# Substitutions in a minibinder against a GyrI-like protein

The target was a GyrI-like domain-containing protein from Paenibacillus.

Target sequence: MMNITIVNDTREFQLYGVSMQAEGNASIPEAMKKLLDEVWREVRGKKLPHKGINHVLYDRDRILFAGVELHSTPDAGTVLARKDISFQHYAYWKHIGPYNQLGATHESMRQAIRASGRQHTYPYMEIYGHWDEDPYKLQTEILYPLQLVKPGEESAIAGARL

Starting binder sequence: NELKKLVRKLREFARKGKYGEIESYLSKILDYSEKNFDDDDDFDDLFSQIFAFWMFFQPSSTPKEKEKLVKSIIKLAEEYLK

All structures and effects described here came from computation, and none was measured in an experiment.

## 1. D44E and W54M

The substitutions D44E and W54M gave a predicted loss in binding. In the binder's third helix, Asp44 had hydrogen-bonded to target Asn100, and Trp54 had rested against target Lys33. The candidate could not be placed reliably, so its new contacts were unknown.

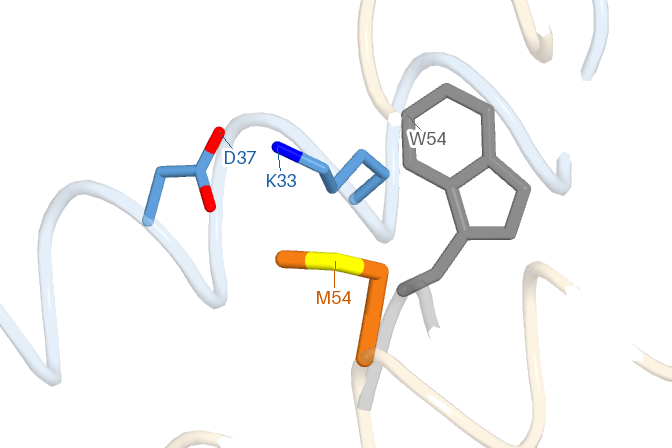
W54M near target Lys33 and Asp37, with the old side chain gray, the new one orange and target residues blue. Only one of the repeated predictions is pictured each time, with dashes for its possible hydrogen bonds; the text follows the consensus of the predictions, so the two can differ.

## 2. S48F, F56Q and S60Q

Predicted affinity decreased with S48F, F56Q and S60Q. Binder Ser48 had hydrogen-bonded to the backbone of target Tyr99, Phe56 had lain against target His130 and Trp131, and loop residue Ser60 had only grazed the target. No dependable binding mode emerged to show which change mattered.

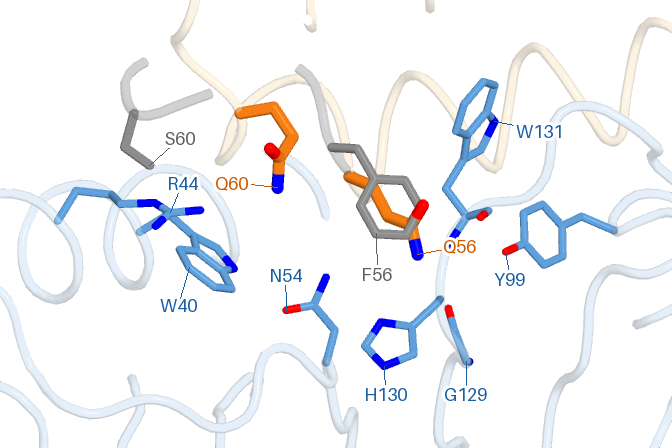
F56Q and S60Q overlaid on the baseline pose, near target Trp40, Arg44, His130 and Trp131.

## 3. M55L and S72K

M55L with S72K was predicted to weaken binding. Binder Met55 had packed against target Leu36 and Tyr128, while Ser72, in helix 4, had skimmed target Trp131 and Glu133. Leucine may have fitted less well than flexible methionine, but the candidate's placement was too uncertain to tell.

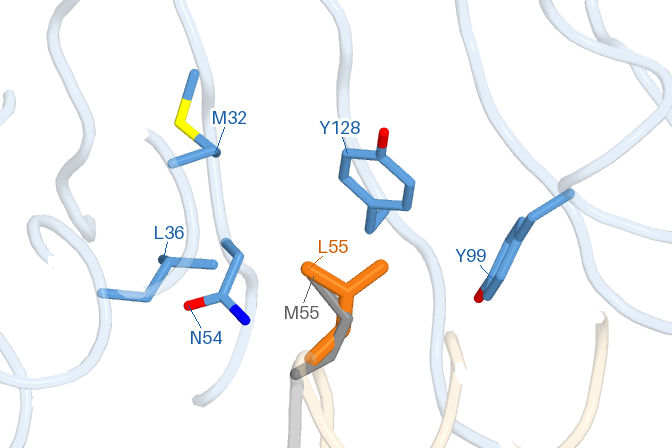
M55L among target Met32, Leu36, Tyr99 and Tyr128.

## 4. Q49F, M55S and L76F

Combining Q49F, M55S and L76F produced a predicted loss. Binder Gln49 had hydrogen-bonded to target Trp131 and the backbone of Asp132 and Glu133, which a phenylalanine side chain cannot do. Serine offered less nonpolar surface than Met55, and Leu76 had scarcely reached target Pro135. The resulting complex could not be modelled with confidence.

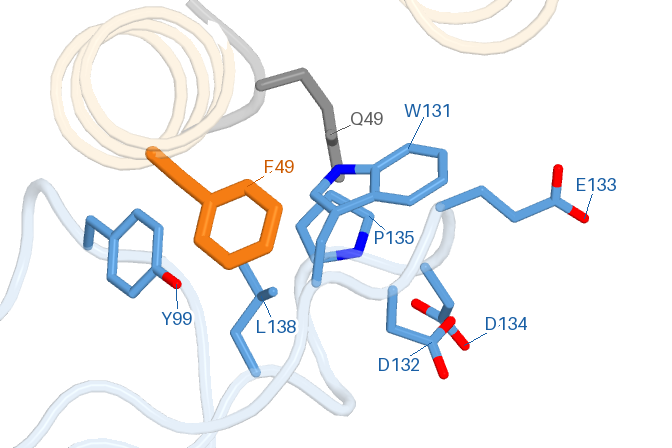
Q49F overlaid on the baseline pose, near target Trp131, Asp132, Glu133 and Pro135.

## 5. D44Y and S48W

D44Y and S48W lowered predicted affinity, leaving the starting design as the baseline. Both put large rings in place of small hydrogen-bonding groups beside target Tyr99 and Asn100. Crowding was a plausible cause, although no reliable pose was available to confirm it.

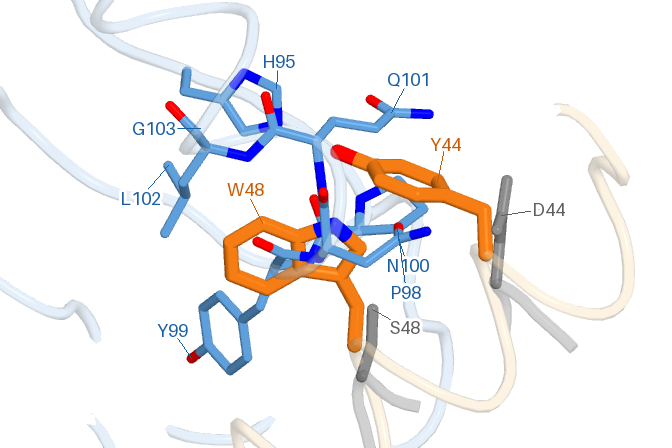
S48W and D44Y overlaid on the baseline pose, near target Pro98, Tyr99 and Asn100.

## 6. E34I, W54Y and L69M

E34I, W54Y and L69M brought a large predicted gain, and this candidate became the baseline. In binder helix 2, Glu34 had hardly met the target, whereas Ile34 packed against target Pro29 and Glu30. Tyr54 and Met69 kept their predecessors' contacts with target Lys33 and Trp131, respectively.

Target Lys33 also changed partners, leaving binder Glu23 for a salt bridge with Asp31, a hydrogen bond with Ser27 and packing with Leu30. Better seating of helix 2 may explain the gain, though no substitution was tested alone.

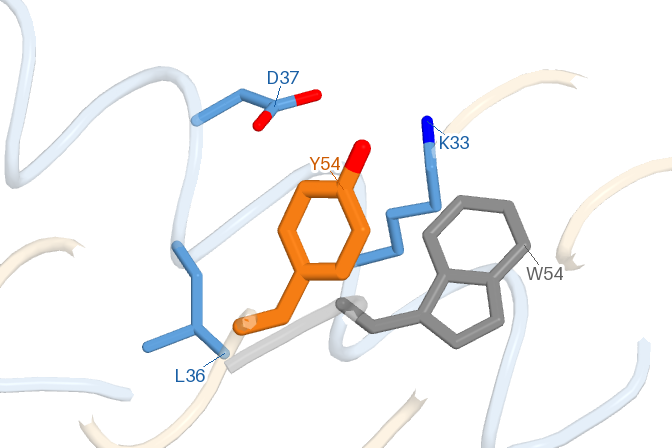
W54Y beside target Lys33, Leu36 and Asp37.

## 7. F51D and K68Y

Predicted affinity was essentially unchanged by F51D and K68Y, and neither was kept. Binder Phe51 had covered target Pro29, Met32 and Tyr99, but Asp51 found no lasting partner. Tyr68, like the lysine before it, leaned on target Trp131. The binder shifted, losing helix 2 contacts with target Lys33 while bringing its Gln49 and Phe53 against Trp131, which perhaps compensated.

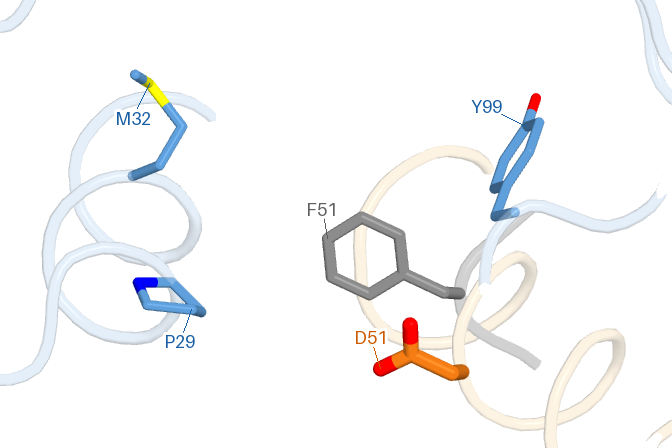
F51D near target Pro29, Met32 and Tyr99.

## 8. P59A and K68R

P59A and K68R were predicted to strengthen binding greatly, and both entered the baseline. Binder Ala59 retained proline's contact with target Trp40 but not Gly52, and Arg68 stayed against target Trp131. Elsewhere, binder Asp45 and Ser48 gained hydrogen bonds to target Asn100, and Phe47 reached target Pro29. Removing proline may have relaxed helix 3, since the local contacts alone explained little.

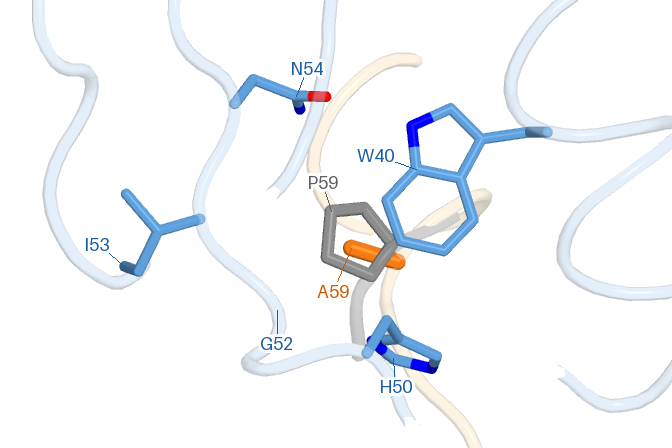
P59A beside target Trp40, His50 and Gly52.

## 9. E23G and F56Q

A large predicted loss followed E23G and F56Q. Glycine removed the salt bridge that binder Glu23 had by then formed with target Arg44, and may have destabilized helix 2. Gln56 hydrogen-bonded to the backbone of target Gly129 and still met His130 and Trp131, but lacked phenylalanine's packing against target Tyr99.

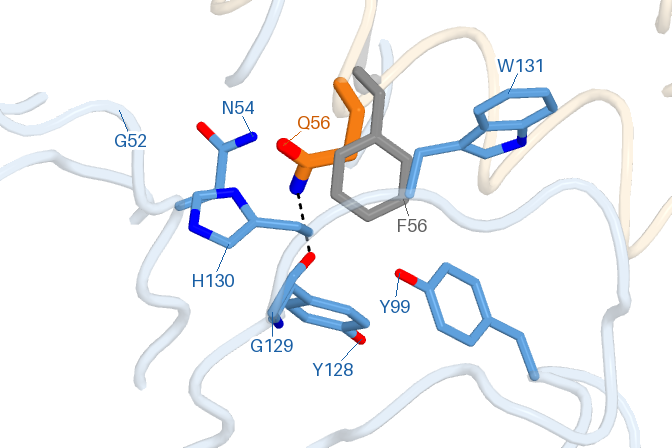
F56Q among target Tyr99, Gly129, His130 and Trp131.

## 10. Q58H and S72Q

Predicted affinity fell sharply with Q58H and S72Q. Binder His58 remained against target Trp40 but lost the hydrogen bonds that Gln58 had made to target Asp37 and, through its backbone, Arg44. Gln72 gave up serine's contact with target Trp131. Either change could have been responsible.

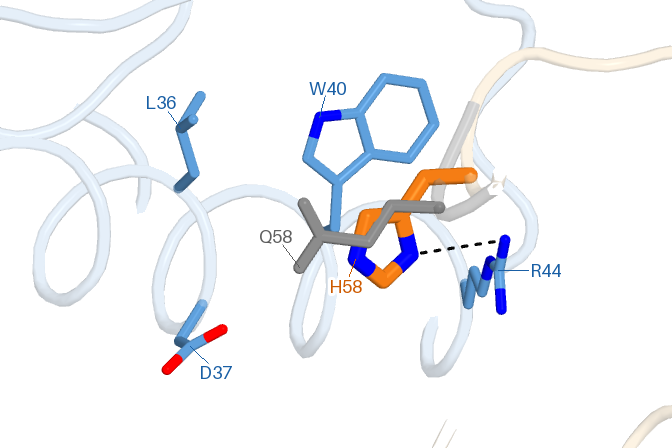
Q58H near target Asp37, Trp40 and Arg44.

## 11. S27P, M55Y and M69F

The candidate carrying S27P, M55Y and M69F showed a large predicted loss. Binder Ser27 had hydrogen-bonded to target Lys33, Met55 had nestled among target Leu36, Asn54, Tyr99 and Tyr128, and Met69 had touched target Trp131. Proline may have distorted helix 2, or the rings may have been too bulky, but no trustworthy pose was obtained.

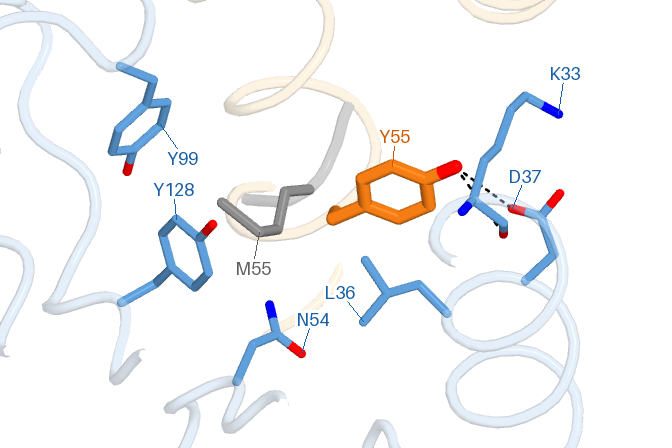
M55Y among target Leu36, Asn54, Tyr99 and Tyr128.

## 12. F53T and S61D

F53T and S61D increased predicted affinity and were carried into the baseline. Binder Thr53 replaced phenylalanine's packing against target Trp131 with a hydrogen bond. In the binder loop, Ser61 had lacked a stable partner, whereas Asp61 formed a salt bridge with target Arg44 and a hydrogen bond with His50. A carboxylate appeared to suit this basic patch, although binder Glu23 lost its own bridge to Arg44.

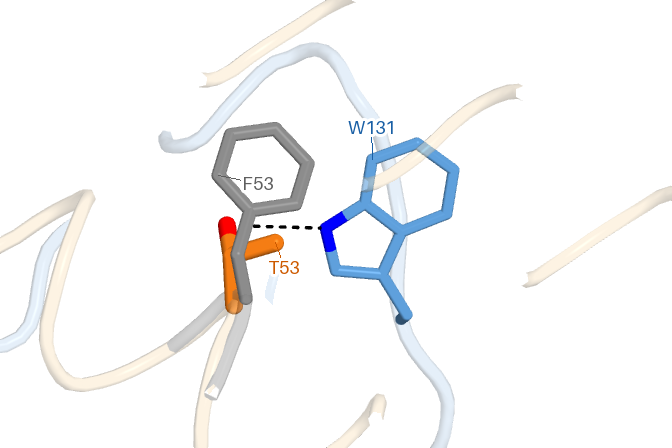
F53T beside target Trp131.

## 13. M55I and F56H

M55I and F56H made no appreciable difference to predicted binding, so the baseline stood. Binder Ile55 kept methionine's packing against target Leu36 and Tyr128. His56 stayed against target His130 and Trp131 and hydrogen-bonded to Tyr99 and the Gly129 backbone. Preserving a nonpolar side chain and a flat ring may have been sufficient.

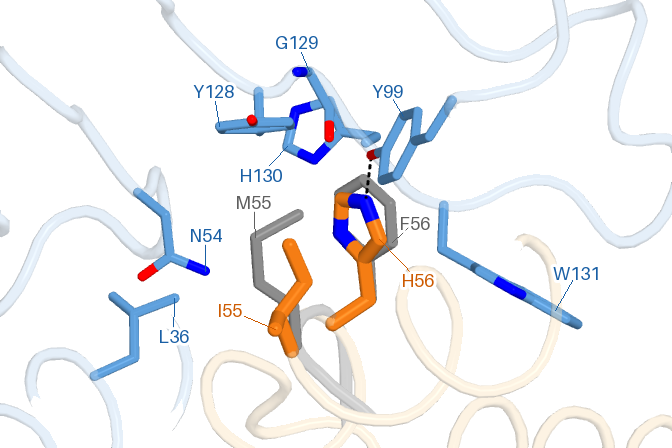
F56H and M55I near target Leu36, Tyr99, Tyr128 and Trp131.

## 14. L30Q and F47L

L30Q and F47L were predicted to weaken binding substantially. Binder Gln30 still lay against target Lys33, but Leu47 did not maintain phenylalanine's contact with target Pro29. The hydrogen bond from binder Thr53 to target Trp131 also disappeared. Reduced nonpolar coverage at either substituted position may have loosened the fit.

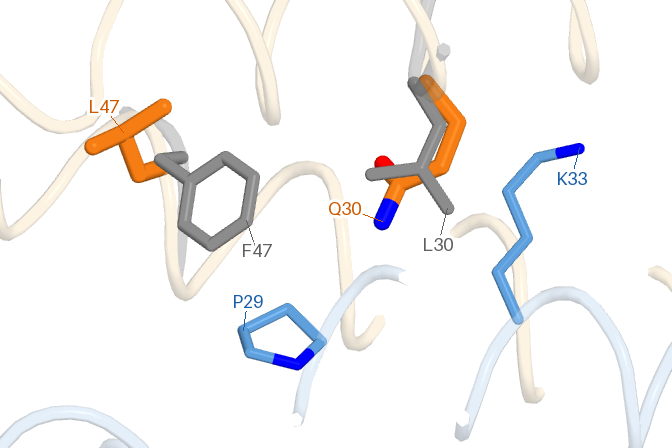
L30Q and F47L near target Pro29 and Lys33.

## 15. S27Y and E65I

With S27Y and E65I, predicted affinity decreased steeply. Binder Tyr27 only brushed target Lys33, to which serine had hydrogen-bonded, and binder Ile34 lost contact with target Pro29. Binder position 65 remained marginal to target Trp131. The contacts suggested that tyrosine was too large here, though its effect was not isolated.

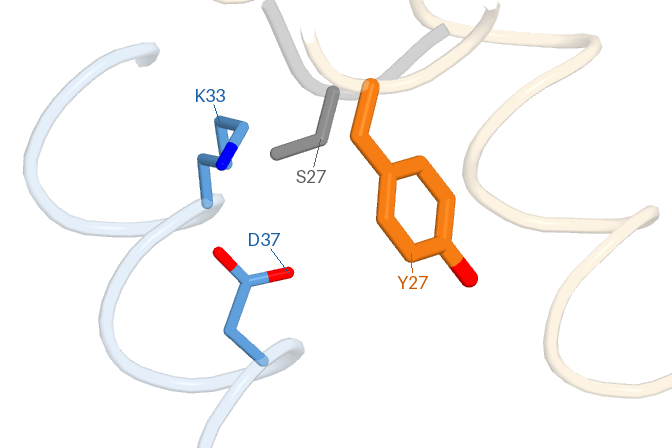
S27Y near target Lys33 and Asp37.

## 16. D31K and S60P

D31K and S60P resulted in a predicted loss. The charge reversal removed binder Asp31's salt bridge with target Lys33. Pro60 packed against target Trp40 and His50, but target Arg44 lost both its hydrogen bond to the binder backbone at that position and its salt bridge with Asp61. The added packing apparently did not repay these polar losses.

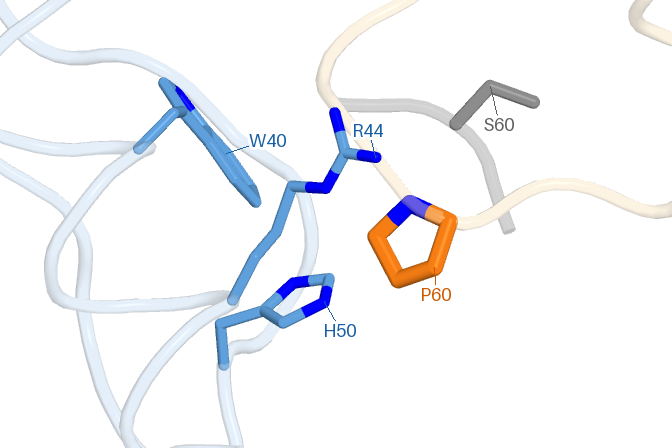
S60P near target Trp40, Arg44 and His50.

## The final design and what the target favored

Candidate 12 was the best design, with a large predicted gain over the start. It carried E34I, F53T, W54Y, P59A, S61D, K68R and L69M.

Final binder sequence: NELKKLVRKLREFARKGKYGEIESYLSKILDYSIKNFDDDDDFDDLFSQIFATYMFFQASDTPKEKERMVKSIIKLAEEYLK

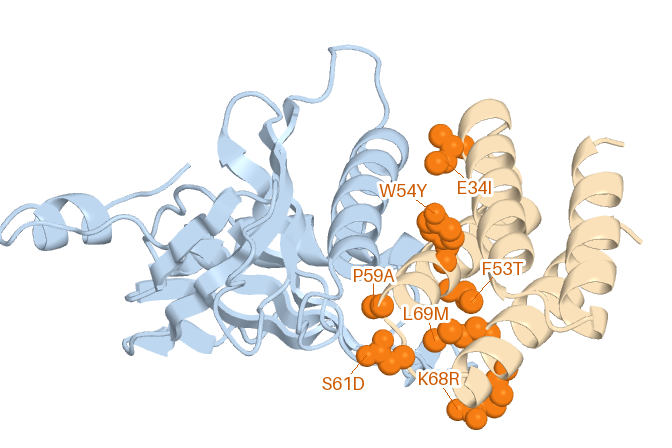
The final complex, with the target pale blue, the binder pale orange and side chains that differ from the start as orange spheres.

Because substitutions came in groups, the preferences at single positions remained inferences. In binder helix 3, the predictions favored an aromatic residue at 47 against target Pro29, methionine or isoleucine at 55 against target Leu36 and Tyr128, and a ring at 56 against target His130 and Trp131. Around this core, they favored small, polar Ser48 by target Asn100, hydrogen-bonding Tyr54 and Gln58 by target Asp37, and helix-forming Ala59 by target Trp40.

Acidic binder residues at 31 and 61 suited target Lys33 and Arg44, respectively, with small Ser27 and nonpolar Leu30 and Ile34 also surrounding the lysine. Binder Thr53, Arg68, Met69 and Ser72 enclosed target Trp131.

The predictions argued against bulky rings at binder positions 27, 48 and 55, glutamine at 56, positive charge at 31, and proline or glycine within the contacting helices.